Mutating an antibody Fv against an XRE family regulator

The starting design is an antibody Fv, made of heavy (HC) and light (LC) chain variable domains, that sits against helices and loops of an XRE family transcriptional regulator from Actinomycetes. All structures and outcomes here are computed predictions rather than measurements, and real binding may differ.

Target: MRRVREQHGVDRRQLADRIGRHISSIQRWEYGHKTPLLGTIGEIADALGVDYTELITRTDKAGGVE

Starting design: VH: EVQLQQSGAELVRAGSSVKMSCKASGYTFTYYAMNWVKQRPGQGLEWIGYIFTDNGNTKYNEKFKGKTTLTVDKSSSTAYMQLRSLTSEDSAVYFCARKPTGGGGPAFAYWGQGTTLTVSS VL: DIQMTQTTSSLSASLGDRVTISCRASQDVIIFLNWYQQKPDGTVSLLIYYISNLASGVPSRFSGSGSGTDYSLTISNLEQEDIATYFCQQTVKYPRTFGGGTKLEIK

Numbering runs sequentially along each chain rather than by an antibody scheme. Binder residues are marked HC or LC, and unmarked residues belong to the target.

On one side of the site, HC F52, HC D54 and HC K99 surround R18. On the other, LC I30, LC F32 and LC V92 lie against Y52. In between, LC R96 forms a salt bridge with D46, and LC Y94 follows the loop from G49 to D51. Each variant is built on and compared with the reference, the best design so far.

1. Problem: Is HC F52→N/HC N55→A predicted to gain affinity? In CDR-H2, HC F52 rests on R18 and A47, while HC N55 only grazes Q14 and R18. Solution: No, predicted affinity falls, and the starting design remains the reference. No reliable pose emerges. A small polar amide may be a poor substitute for a ring covering the arginine's carbon chain and the alanine's methyl, though either mutation could be responsible.

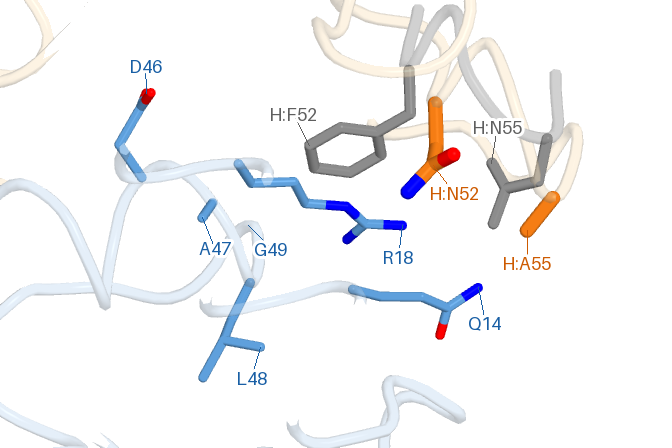
HC F52→N/HC N55→A near Q14, R18 and A47, with old side chains in gray, new ones in orange and target residues in blue. Only one of the repeated predictions is pictured each time, with dashes for its possible hydrogen bonds; the text goes by what most predictions agree on, which may be fewer bonds.

2. Problem: Is HC D54→L/HC G102→S worth making? HC D54 forms a salt bridge with R18, and HC G102 in CDR-H3 brushes E43. Solution: Probably not; binding is predicted to fall, so the reference stays. The new contacts are uncertain. Leucine cannot pair with arginine's positive charge, a plausible cost, but the serine's effect cannot be separated out.

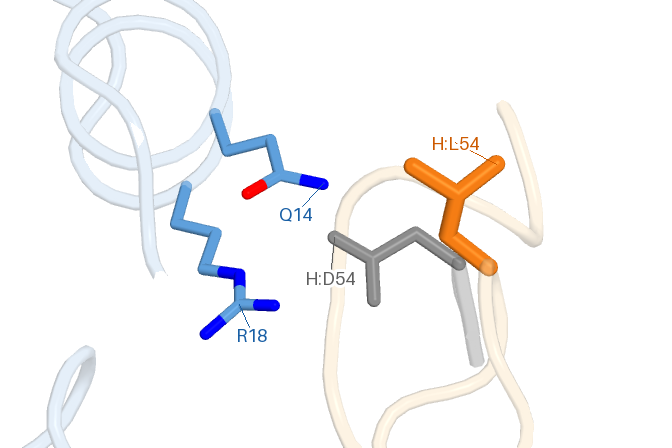
HC D54→L beside Q14 and R18.

3. Problem: Is HC G104→R/LC Y50→I beneficial, detrimental or neutral? HC G104 lightly touches E43, while LC Y50 in CDR-L2 lies on G39 and hydrogen-bonds to its backbone. Solution: Neutral, by prediction, and neither mutation is kept. LC I50 has no stable target contact. The backbones of HC R104 and HC G103 now hydrogen-bond to E43, and HC P106 reaches G42. These gains may offset the lost tyrosine contacts; the added positive charge shows no salt bridge.

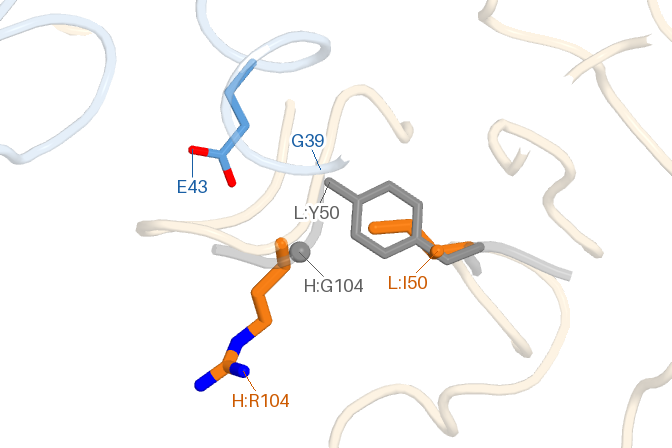
HC G104→R/LC Y50→I with G39 and E43.

4. Problem: Is HC N55→W/HC P106→Y expected to raise affinity? HC N55 skims Q14 and R18, and HC P106 in CDR-H3 sits against D46. Solution: No, it lowers predicted affinity and is set aside. The Fv cannot be placed with confidence. Both mutations add large rings that may crowd the interface, and removing proline may also loosen the loop over D46.

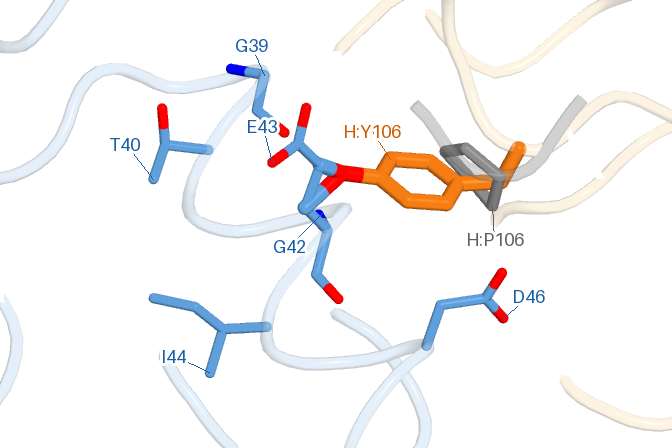
HC P106→Y near G42, E43 and D46.

5. Problem: Would HC Y31→F/HC F52→M be worth it? HC Y31 in CDR-H1 leans on D17, and HC F52 covers R18 and A47. Solution: Not for binding; little change is expected, and the reference stands. HC F31 still meets D17, so that contact seems not to need the hydroxyl. HC M52 keeps R18 but loses A47. Elsewhere, D46 gains a salt bridge with HC K99 and loses its hydrogen bond with LC Y94. Flexible, nonpolar methionine probably does part of the ring's job.

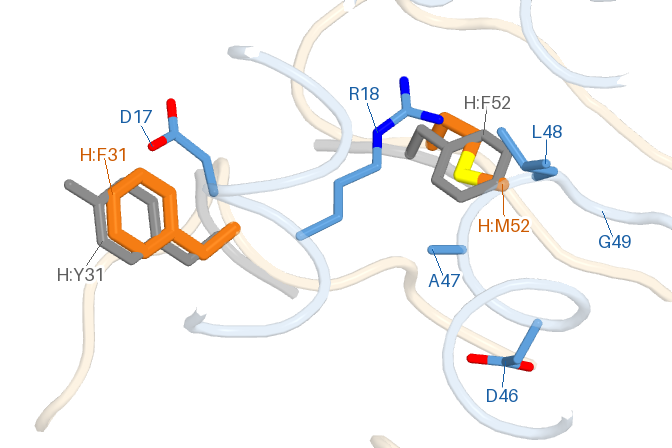
HC Y31→F/HC F52→M with D17, R18 and A47.

6. Problem: Which label fits HC G102→P/LC V92→G: beneficial, detrimental or neutral? HC G102 scarcely reaches E43. LC V92 in CDR-L3 presses on Y52, and their backbones share a hydrogen bond. Solution: Beneficial, as modelled, and this becomes the reference. HC P102 settles on I19 and G20. LC G92 gives up the packing but keeps the backbone bond, which needs no side chain. HC Y50 gains hydrogen bonds to the backbones of D46 and G49, HC F52 reaches L48, and LC Y94 loses its bond to D46. Proline may help by stiffening a glycine-rich loop and adding nonpolar surface, although its share of the gain is unknown.

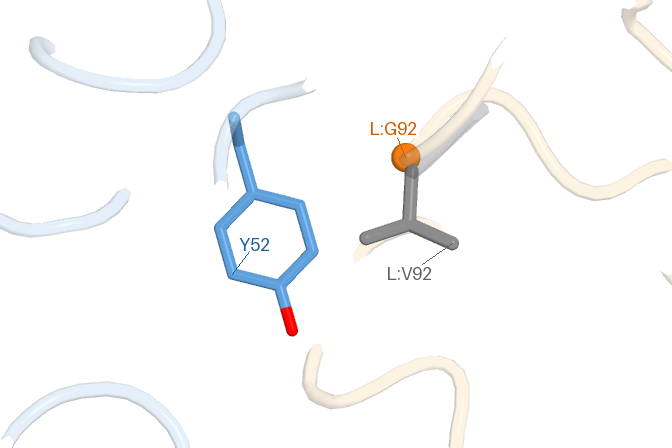
LC V92→G next to Y52.

7. Problem: Does HC K59→Q/HC K99→Y increase predicted affinity? HC K59 touches G49 and hydrogen-bonds to its backbone. In this reference, HC K99 in CDR-H3 bonds to the R18 backbone and forms a salt bridge with D46. Solution: No, predicted affinity drops sharply, and both lysines stay. There is no dependable pose to inspect. Each mutation removes a positive charge suited to backbone carbonyls, and tyrosine may also fit poorly between R18 and D46.

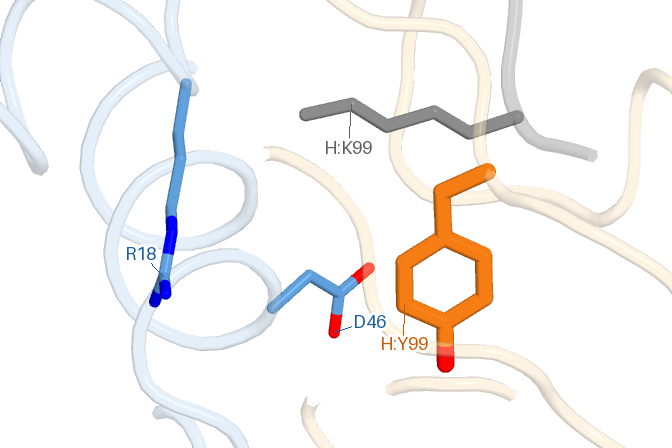
HC K99→Y with R18 and D46.

8. Problem: What about HC K99→Y/HC P102→T, is it worthwhile? HC K99 links the R18 backbone with D46, and HC P102 lies on I19 and G20. Solution: Probably not; a large fall in binding is predicted, and the variant is dropped. Its placement is unresolved. Both variants containing HC K99→Y fare far worse, which casts suspicion on the tyrosine, though it never appears alone and losing the proline could also hurt.

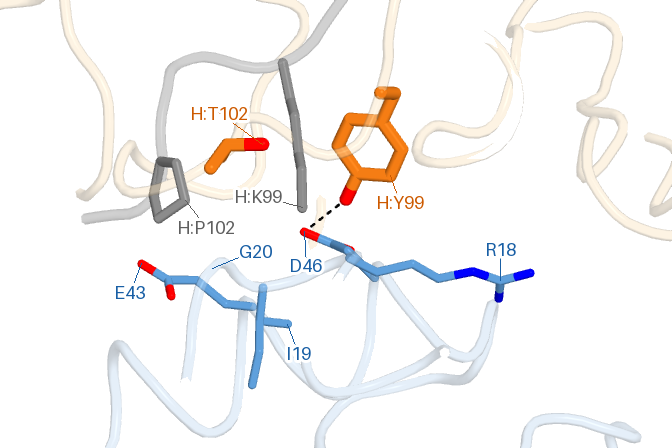
HC K99→Y/HC P102→T near R18, I19, G20 and D46.

9. Problem: Beneficial, detrimental or neutral: which describes HC F52→Y/HC P106→K? HC F52 contacts R18, A47 and L48, and HC P106 rests on D46. Solution: Detrimental, in the prediction, so the reference is unchanged. Lysine near an aspartate might look attractive, but no trustworthy pose supports a salt bridge. The loop may need proline's shape, or the added hydroxyl may not suit the largely nonpolar patch under HC F52.

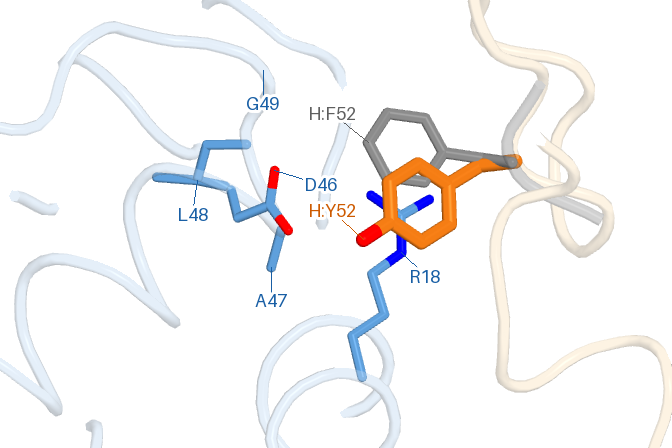
HC F52→Y beside R18, A47 and L48.

10. Problem: Is HC F52→W/LC Y94→D a predicted gain in affinity? HC F52 lies over R18, A47 and L48. LC Y94 in CDR-L3 covers G49 and V50, and its backbone hydrogen-bonds to D51. Solution: No, computed affinity decreases, and neither mutation is carried forward. The binding geometry is unclear. Tryptophan may be too bulky, while aspartate removes packing surface and could be repelled by D46 and D51.

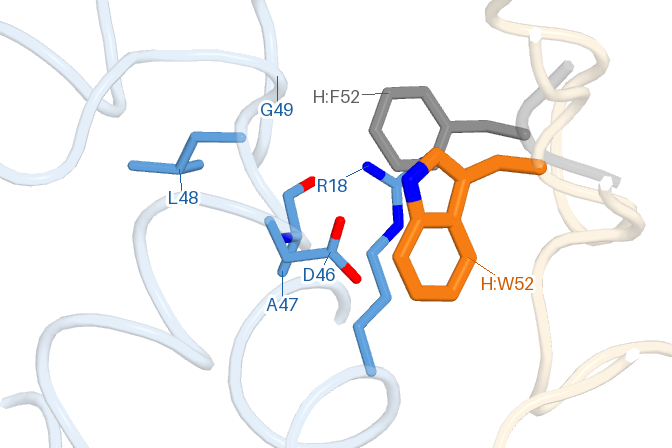
HC F52→W with R18, A47 and L48.

11. Problem: Would HC D54→S/HC N55→Q pay off? In this reference both residues engage R18, HC D54 by a salt bridge and HC N55 by a hydrogen bond. Solution: Probably not; weaker binding is expected, and the reference holds. No pose is firm enough to show new contacts. Serine lacks the charge and glutamine carries its amide farther out, so polarity alone may not satisfy R18.

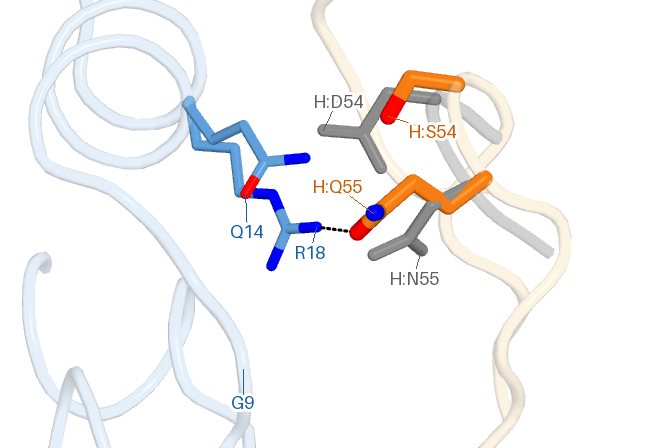
HC D54→S/HC N55→Q near G9, Q14 and R18.

12. Problem: Should HC F52→L/LC Y94→H be called beneficial, detrimental or neutral? HC F52 meets R18, A47 and L48, while LC Y94 runs along G49, V50 and D51. Solution: Strongly detrimental, as predicted, and it is discarded. Without a reliable pose, contacts cannot explain the size of the loss. Branched leucine may follow the surface less well than phenylalanine or methionine, and histidine offers the target loop a more polar face than tyrosine.

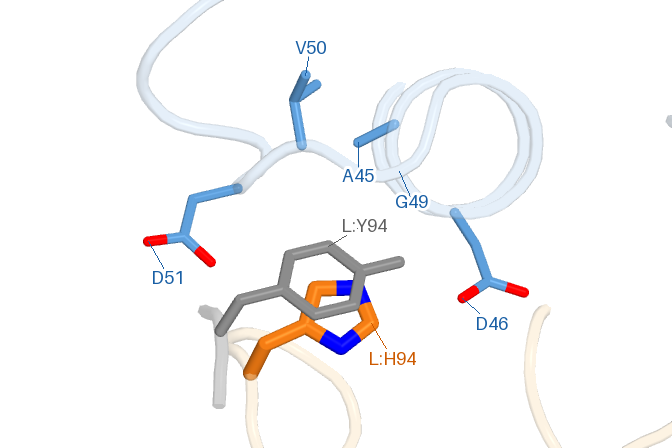
LC Y94→H alongside G49, V50 and D51.

13. Problem: Does HC N55→L/LC G92→F improve modelled affinity? HC N55 hydrogen-bonds to R18, and LC G92 pairs backbone to backbone with Y52. Solution: No, modelled affinity declines, and the reference is retained. How this variant sits is uncertain. Leucine's side chain cannot accept a hydrogen bond from R18, and phenylalanine might obstruct the backbone's close approach to Y52.

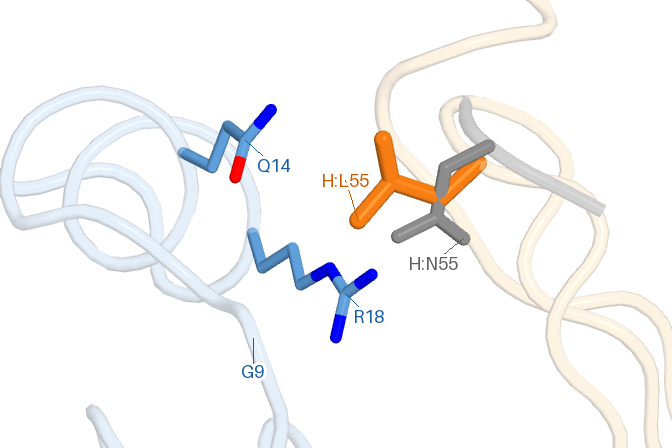
HC N55→L with G9, Q14 and R18.

14. Problem: Is HC K99→R/HC T101→P worth adopting? HC K99 bonds to the R18 backbone and pairs with D46, whereas HC T101, also in CDR-H3, makes no lasting target contact. Solution: Probably, yes. A large gain in binding is predicted, and this becomes the reference. HC R99 keeps the bond to R18 but shows no salt bridge with D46, HC P101 just brushes E43, and HC F52 loses L48. These contacts do not explain the gain. Arginine preserves the positive charge that tyrosine removed, and adjacent prolines may hold the loop in a useful shape, but neither mutation is tested alone.

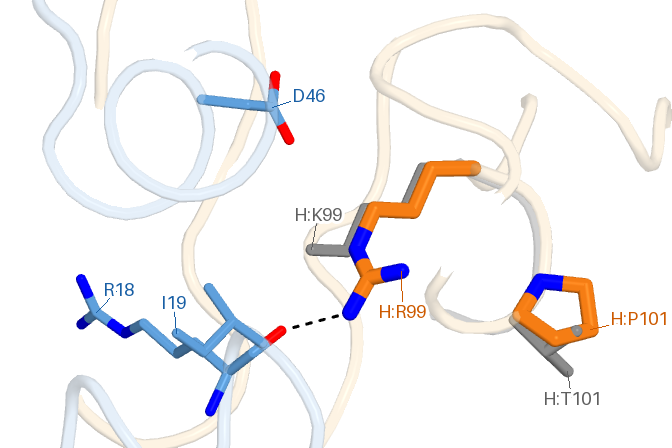
HC K99→R/HC T101→P near R18, I19 and D46.

15. Problem: Is LC I30→V/LC Y94→I best labelled beneficial, detrimental or neutral? LC I30 in CDR-L1 touches Y52. LC Y94 rests on G49 and V50, with a hydrogen bond from its backbone to D51. Solution: Beneficial, by prediction, and both mutations enter the reference. LC V30 and LC I94 preserve those contacts with smaller side chains. HC Y50 and HC F52 now lie against G49, although HC Y50 loses its hydrogen bond there. Trimming bulk while staying nonpolar, unlike aspartate or histidine at LC 94, may let the target loop nestle closer.

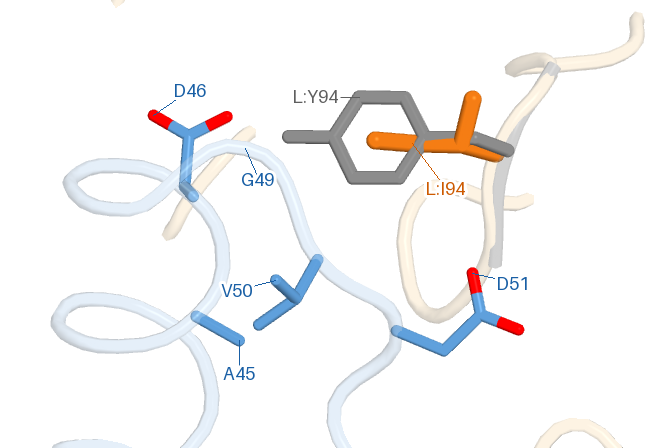
LC Y94→I beside G49, V50 and D51.

The best design overall: VH: EVQLQQSGAELVRAGSSVKMSCKASGYTFTYYAMNWVKQRPGQGLEWIGYIFTDNGNTKYNEKFKGKTTLTVDKSSSTAYMQLRSLTSEDSAVYFCARRPPPGGGPAFAYWGQGTTLTVSS VL: DIQMTQTTSSLSASLGDRVTISCRASQDVVIFLNWYQQKPDGTVSLLIYYISNLASGVPSRFSGSGSGTDYSLTISNLEQEDIATYFCQQTGKIPRTFGGGTKLEIK

It carries HC K99→R/HC T101→P/HC G102→P and LC I30→V/LC V92→G/LC Y94→I. It is predicted to bind far better than the starting design, with moderate confidence in the modelled interface.

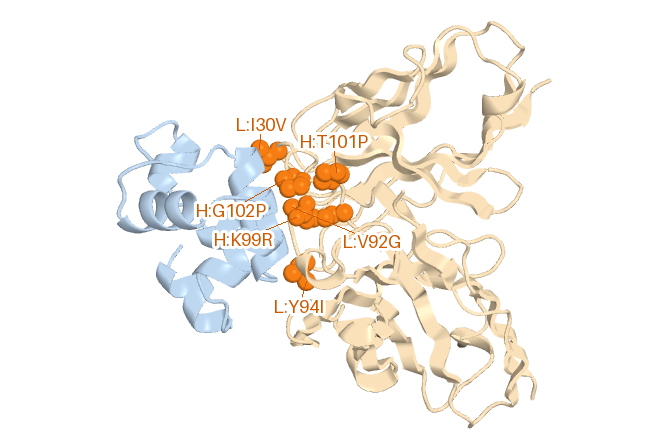
The whole final complex, with the target in pale blue, the binder in pale orange and side chains that differ from the start as orange spheres.

What does this target want from a binder? Because the mutations come in pairs, preferences at single positions are inferences. Around R18, the predictions favor an acid at HC 54, a short amide at HC 55 and a long, positive hydrogen-bond donor at HC 99, with arginine in the best design. Phenylalanine at HC 52 covers R18, A47 and G49, and methionine appears tolerable there.

In CDR-H3, they favor prolines at HC 101, HC 102 and HC 106, with HC P102 against I19 and G20 and HC P106 against D46. The glycines at HC 103 to 105 offer their backbones to E43. D46 also takes a salt bridge from LC R96 and a hydrogen bond to its backbone from HC Y50. Along G49 to Y52, the predictions favor compact nonpolar side chains at LC 30 and LC 94, with glycine at LC 92 pairing with the Y52 backbone, while the unchanged LC F32 spans L38, G42 and Y52.

The predictions argue against removing the polar partners of R18, placing tyrosine at HC 99, or putting large side chains at HC 106 or LC 92. They also disfavor variants with serine or threonine at HC 102, aspartate or histidine at LC 94, and asparagine, leucine, tyrosine or tryptophan at HC 52.